User: The target is peptide deformylase from Silvanigrellales.

Target sequence: MTLYKVLHYPHVLLRKKGTPVENFTDSLREFIKNFIATMYEFDGGGLAAPQVGVSKRIFVVDFKPAFESDSFERKEGDFKVYDKDHKEIPAVFPMVFINPELVEMSEPIKVNWEGCLSFPNAESHNTSRFLNVEIHAQNENGEKFIVKSSHLYASVCFQHEYDHLDGIMLVDRWNKTSFTESDVIADIKDFENDPAERKRMKKIKVTEASKIKFDFL

Starting minibinder: MLSATQARRELKKIIKEFLEKMEEVKKLGPDSEEGKKKRKEVVKEKGKRMEDLVKRVPPRHKESYKKVLDAIKKAGDLAFLGMKLHDQ

Folding the sequences together gives this model.
Amino acid sequence: MTLYKVLHYPHVLLRKKGTPVENFTDSLREFIKNFIATMYEFDGGGLAAPQVGVSKRIFVVDFKPAFESDSFERKEGDFKVYDKDHKEIPAVFPMVFINPELVEMSEPIKVNWEGCLSFPNAESHNTSRFLNVEIHAQNENGEKFIVKSSHLYASVCFQHEYDHLDGIMLVDRWNKTSFTESDVIADIKDFENDPAERKRMKKIKVTEASKIKFDFL
Amino acid sequence: MLSATQARRELKKIIKEFLEKMEEVKKLGPDSEEGKKKRKEVVKEKGKRMEDLVKRVPPRHKESYKKVLDAIKKAGDLAFLGMKLHDQ
Repeated sequence: MTLYKVLHYPHVLLRKKGTPVENFTDSLREFIKNFIATMYEFDGGGLAAPQVGVSKRIFVVDFKPAFESDSFERKEGDFKVYDKDHKEIPAVFPMVFINPELVEMSEPIKVNWEGCLSFPNAESHNTSRFLNVEIHAQNENGEKFIVKSSHLYASVCFQHEYDHLDGIMLVDRWNKTSFTESDVIADIKDFENDPAERKRMKKIKVTEASKIKFDFL
Repeated sequence: MLSATQARRELKKIIKEFLEKMEEVKKLGPDSEEGKKKRKEVVKEKGKRMEDLVKRVPPRHKESYKKVLDAIKKAGDLAFLGMKLHDQ
């Protein structure tokens, strides 16, 4: 199992727009397996490929903890998955989104709780999102599917991860008067320099995916 | 004084334990005698730990941590508290 290094703001690769995946190879599926493991290792509800230095339109999510939480309880019909034939199928996590398109967004909302693995220790600030989203994507085998969501956590997470594919980060969505960039960077550096975190990172020996020449790039 | 990282570790631990114990309160019946007693114990214990944490966090984080303290003392806003445990 290979774990990838998660890049922290202001790393330049976080700003690079992801390109579509054209070739659904065995190497892509192996990357996705390791990429999912990386999301779990760092306790993310989602992770976008640019966050590990791979500039492709790929993200993964696991909403099971949120769906089981009293904080984000499921409501009937608030999260539906459809296959290529527009037949409803069960949501199975982790879910892989390749070449996603956000084709519908409605009902603006304010949220004050977003966090990001690329902004460790940063304070949560107000963001504006949409509650209802429809997203079309491909799985790791190139098969098309559709998700329609009005679940608060899931809908916000989709927009959060989709932003990464266009080089848009939380700092771009935050109210500019509620933070300074120097404070954000100081919090991130405090995390990077923490003795316990440094010991953990030395033990797990993450791999820099940006230095790997994957066949699907 | 704690570093931002040390404070965040303690914060997440307090929130996780609070939410787990509030689930126990729910199972006992929140209006039952046992449930009410357990709720008071949880709020007092976690409230004190959170008060101590607020004193030790870097100044730029104190206001945010006081909001968590308020949520714990009111034994409410479980959605807000749950959100602090997860990154998107």

Expert: Every effect on binding here is a computed judgment of a predicted structure, with neither structures nor outcomes measured.

User: With the starting binder as the template, what do T5K and S64K do?

Expert: The mutant scores far below the template. Binder T5 hydrogen-bonds to target N121, D190 and F191, and binder S64 to target E123. Lysines may be too long to replace these small polar residues, but the mutant has no reliable pose to inspect.

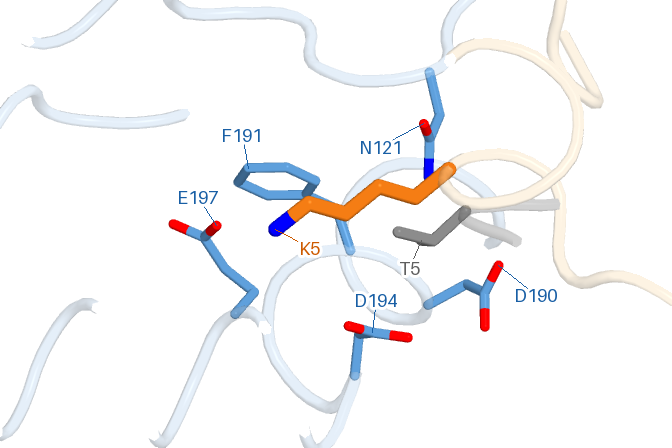
T5K with target N121, D190 and F191, showing the old side chain in gray, the new in orange and target residues in blue. Only one of the repeated predictions is pictured each time, with dashes for its possible hydrogen bonds; the text counts only contacts that most of the models share.

User: What about R60L and H61S in helix 3?

Expert: They are predicted to be strongly deleterious. Binder R60 forms a salt bridge with target D187, while binder H61 hydrogen-bonds to target E123 and D187. The mutant cannot be placed confidently, perhaps because it no longer complements this acidic patch.

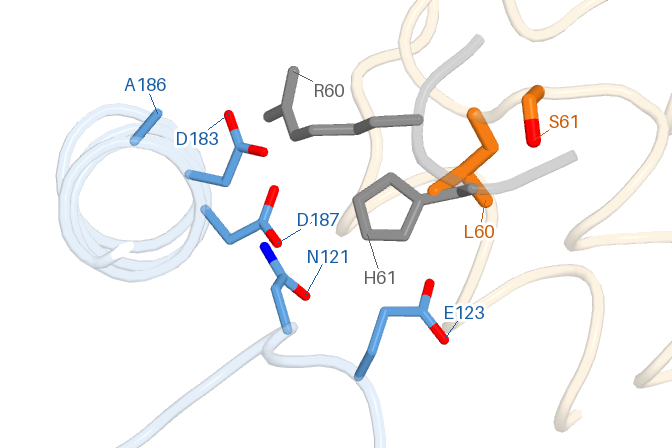
R60L and H61S with target E123, D183 and D187.

User: And S3R with R8W?

Expert: Predicted binding is much weaker. Binder S3 only grazes target D190 and D194, and binder R8 rests against target N121. The new arrangement is uncertain, so neither substitution can be singled out.

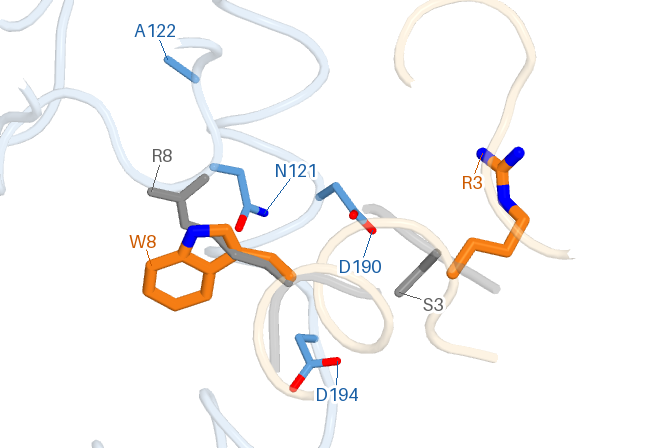
S3R and R8W with target N121, D190 and D194.

User: How do A4G and R9L in helix 1 fare?

Expert: This pair scores far below the template. Binder position 4 loses its backbone hydrogen bond to target D190, and position 9 its salt bridge to target D194. Binder T5 also loses its bond to the target's D190 backbone. Leucine cannot pair with a charge, and glycine may loosen the helix.

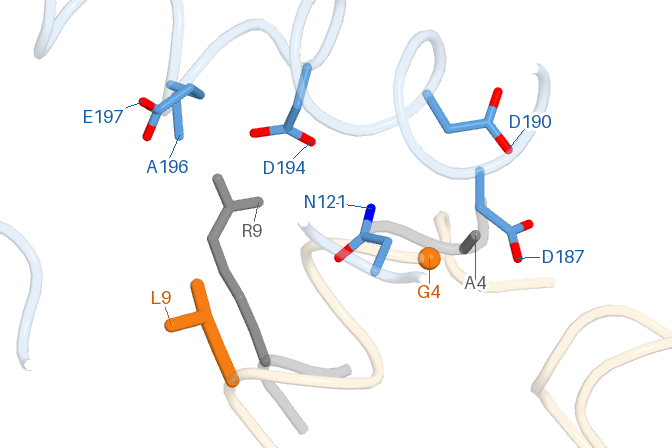
A4G and R9L with target N121, D190 and D194.

User: What happens with S3K and S64D?

Expert: The mutant is predicted to bind much worse, and its placement is unresolved. Binder S3 is peripheral, but binder S64 hydrogen-bonds to target E123, which could repel an aspartate.

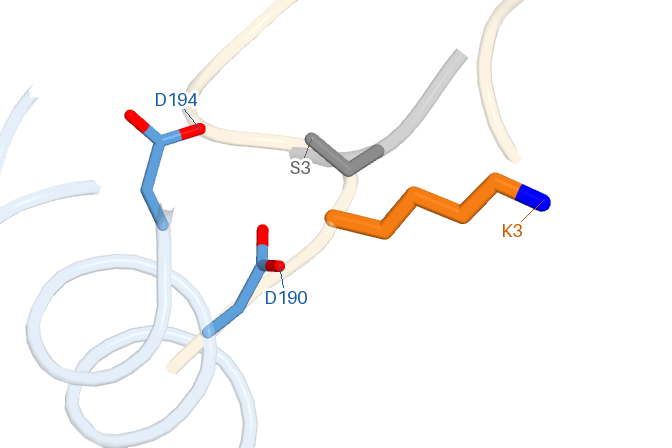
S3K with target D190 and D194.

User: Suppose R8W is combined with L78H and A79L?

Expert: That combination scores far below the template. The binder shifts, its W8 scarcely reaches target N121, and its positions 78 and 79 let go of target S71. Binder M83 also leaves target F72 and W113, so the disruption extends beyond the substituted sites.

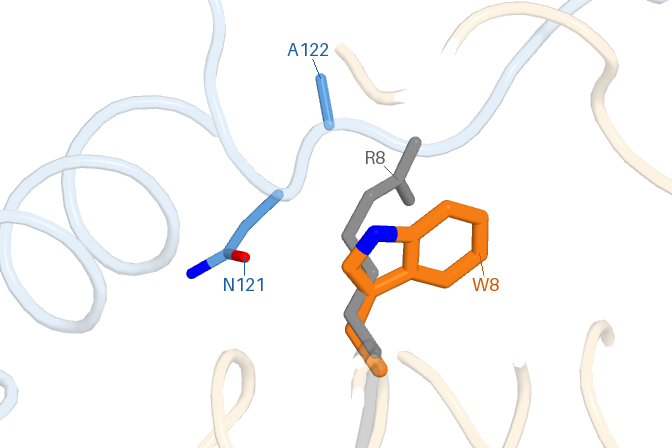
R8W with target N121 and A122.

User: What about M22L, L78M and Q88L?

Expert: They are predicted to be neutral, so the template stays. Binder position 22 remains off the interface, and binder M78 keeps the backbone bond to target S71. At the binder's tip, L88 gives up glutamine's side-chain hydrogen bonds but nestles against target Y153, V156, C157 and H160, possibly an even trade.

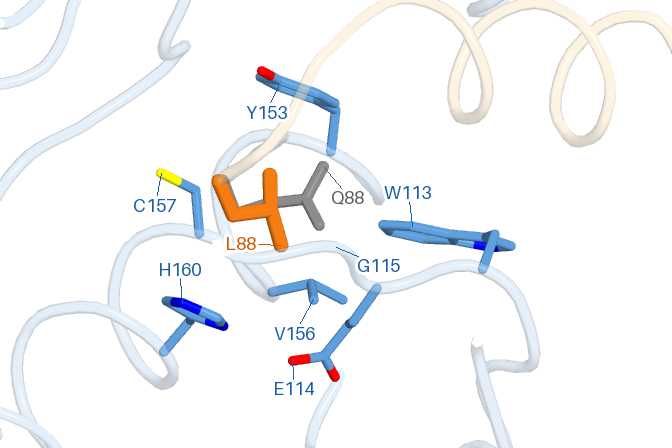
Q88L with target Y153, V156, C157 and H160.

User: How do K26L and A79E compare?

Expert: Much weaker binding is predicted. The binder loses K26's salt bridge to target D70 and A79's contact with target S71. It also shifts, breaking hydrogen bonds between its T5 and target D190. Removing a positive charge and adding a negative one may suit this acidic loop poorly.

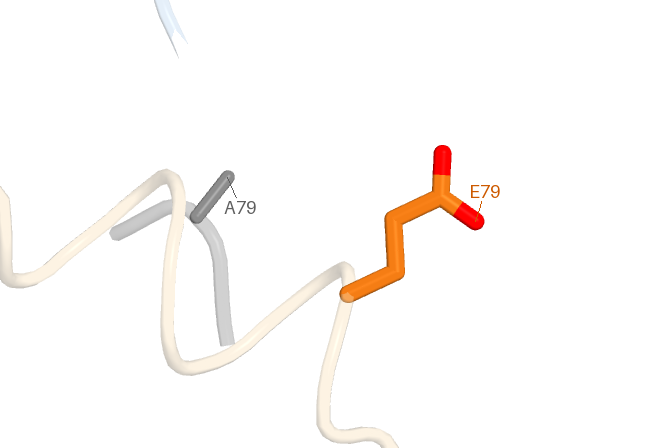
A79E on the binder.

User: What do A79H, G82L and H86Y do?

Expert: This mutant is predicted to bind more tightly and becomes the template. In helix 4, binder H79 keeps the contact with target S71 and adds F72. Binder L82 also reaches target F72, where glycine had no side chain to offer. In the binder's tail, Y86 lies against target P65, which histidine only brushed. Fuller coverage of nonpolar surface probably helps, though the credit cannot be divided.

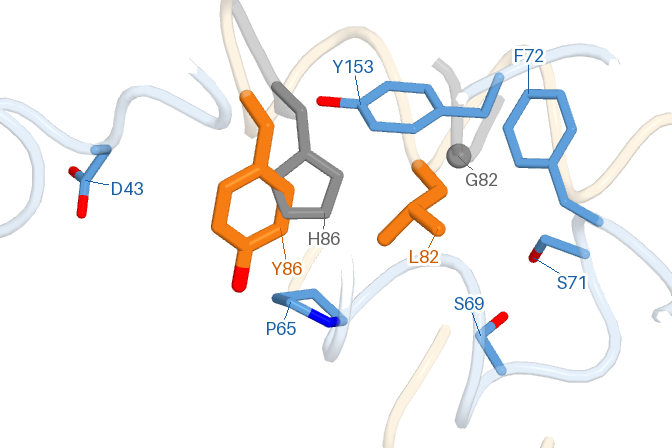
H86Y and G82L with target P65, S71, F72 and Y153.

User: And adding K84I and D87P?

Expert: The result scores above the template, and both substitutions carry forward. Binder K84 hardly engaged the target, whereas I84 packs against target W113. Binder P87 retains aspartate's backbone bond to target G45 and its packing on G115, C116 and L117, but drops the bonds to D43 and C116. Elsewhere, binder R8 gains a salt bridge to target E123 as binder K26 loses its own to target D70. Hydrophobic packing and a stiffer tail may outweigh the losses.

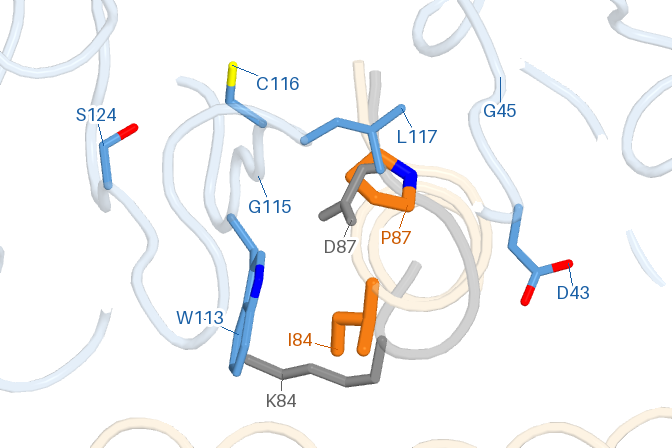
D87P and K84I with target G45, W113, C116 and L117.

User: What follows from Y86N and P87S?

Expert: They are predicted to be highly deleterious. Binder N86 loses tyrosine's packing on target P65 and the backbone bond to target Y153. Binder S87 keeps proline's contacts, so the cost may come from the missing aromatic ring, a floppier tail, or both.

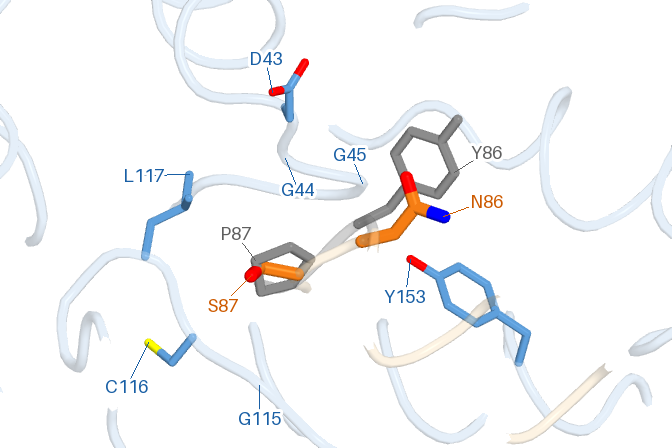
P87S and Y86N with target D43, G45, C116 and Y153.

User: How about R8Y, K67N and Q88W?

Expert: The mutant scores about level with the template, which is retained. Binder W88 spreads across the target pocket, adding packing on G45, G46, Y153 and V156. Binder Y8 meets target W113 but forfeits the salt bridge to E123, and binder N67 loses lysine's bonds to target N112 and H125. These gains and losses may cancel.

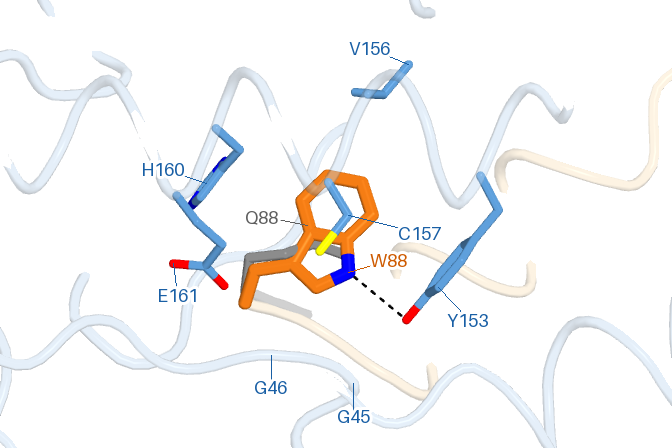
Q88W with target G45, G46, Y153 and H160.

User: What is the effect of R8K, E23L and L78M?

Expert: Predicted binding is essentially unchanged, and the template stands. Binder K8 lacks arginine's links to target N121 and E123. Binder L23 exchanges a hydrogen bond to target S69 for packing on F72, and binder M78 adds contact with target E73, which may compensate.

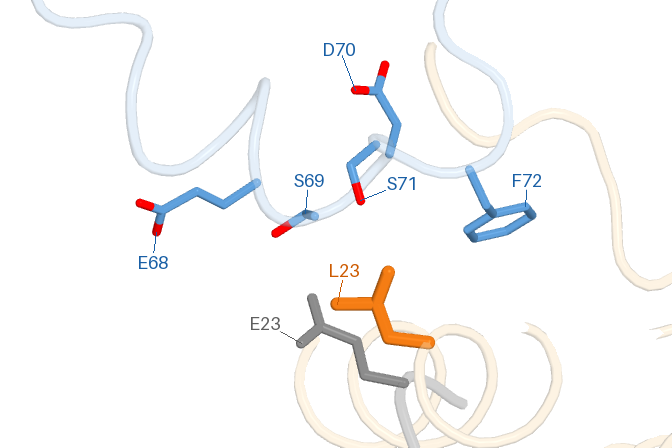
E23L with target S69 and F72.

User: And K67Y, L78I and M83R?

Expert: Together they are predicted to be neutral and are not kept. Binder Y67 loses the bonds to target N112 and H125, while binder I78 still touches target F72. Binder R83 hydrogen-bonds to the backbone of target W113 in place of methionine's packing there, and its long side chain still lies against target Y153.

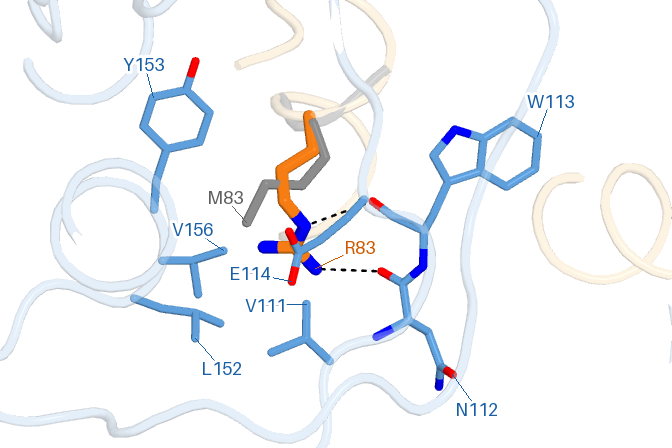
M83R with target V111, W113 and Y153.

User: Where do T5N and Q88F land?

Expert: They score about the same as the template, which stays. Binder N5 loses threonine's hydrogen bonds to target D190 and F191 but keeps N121 and bonds to D194. Binder F88 adds packing on target Y153 and V156 while losing the backbone bond to L117, suggesting room for a ring without a clear gain.

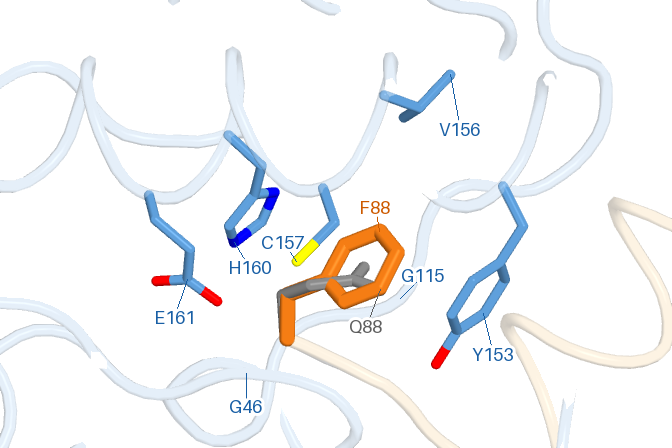
Q88F with target Y153, V156, C157 and H160.

User: What do R60I, F80H and Q88K do?

Expert: The mutant is predicted to bind far more weakly, with no dependable pose. Isoleucine cannot preserve binder R60's salt bridge to target D187, and histidine may replace binder F80 poorly against target N112 and W113. Lysine might also bury a charge where binder Q88 meets target C157 and H160.

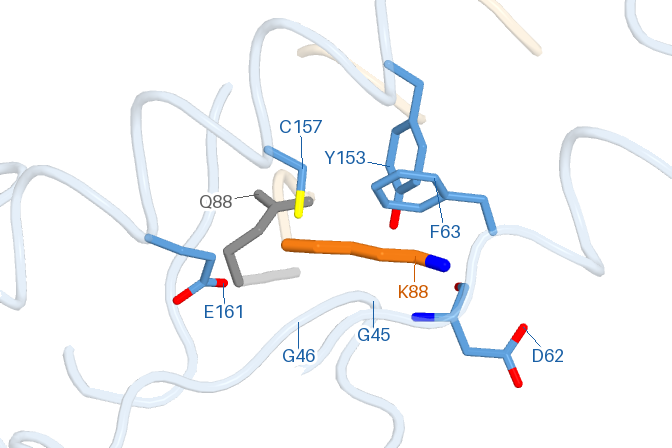
Q88K with target Y153, C157 and E161.

User: What about R9L, L11M and Q88D?

Expert: This set scores far below the template. It removes binder R9, the salt-bridge partner of target D194, alters binder L11 against target W113, and puts a charged side chain at the tip. Any of these could matter, since the modelled complex is too uncertain to show new contacts.

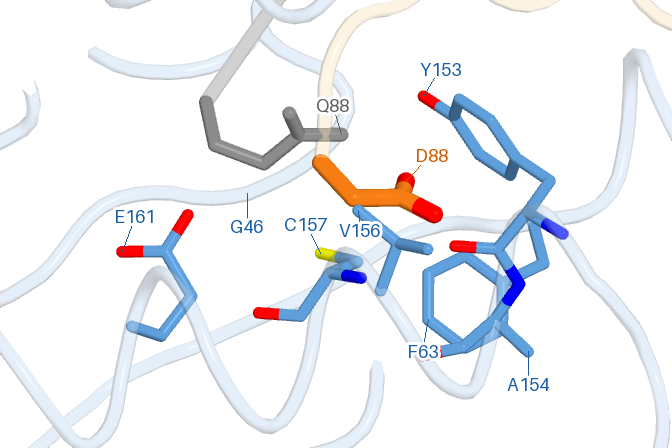
Q88D with target Y153, V156, C157 and E161.

User: Which design comes out best, and what does this target want?

Expert: The best carries A79H, G82L, K84I, H86Y and D87P. It is predicted to bind far better than the start, with a confidently modelled interface.

Final sequence: MLSATQARRELKKIIKEFLEKMEEVKKLGPDSEEGKKKRKEVVKEKGKRMEDLVKRVPPRHKESYKKVLDAIKKAGDLHFLLMILYPQ

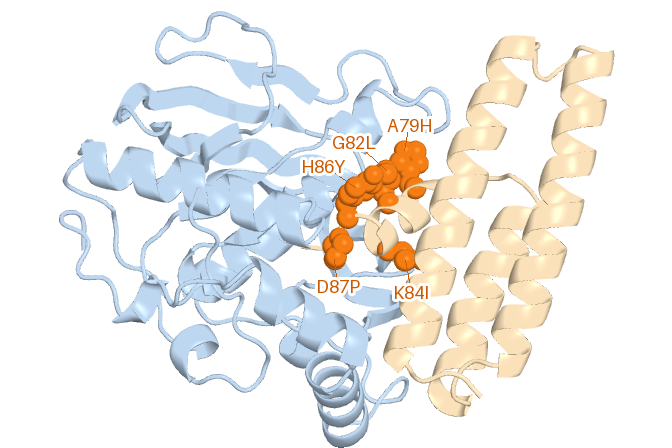
The final complex, with the target pale blue, the binder pale orange and substituted side chains as orange spheres.

The predictions favor nonpolar side chains along the binder's helix 4 and tail: L78 and L82 against target F72; F80, M83 and I84 against target W113; an aromatic Y86 on target P65; and P87 beside target G115 to L117. Binder position 88 holds target G115 through its backbone and accepts glutamine, leucine, phenylalanine or tryptophan in the combinations tried.

They also favor polar anchors facing the target's acids: a compact hydrogen-bonding residue at binder position 5 near target N121 and D190, arginines at binder positions 9 and 60 for target D194 and D187, and binder H61 and S64 for target D187 and E123. Binder positions 23, 67, 78 and 83 appear more forgiving.

The predictions argue against removing those anchors, placing charges at binder positions 5, 64 or 88, putting tryptophan at 8 or glutamate at 79, and making 86 and 87 small and polar. Each caution is an inference, because every mutant changes several residues together.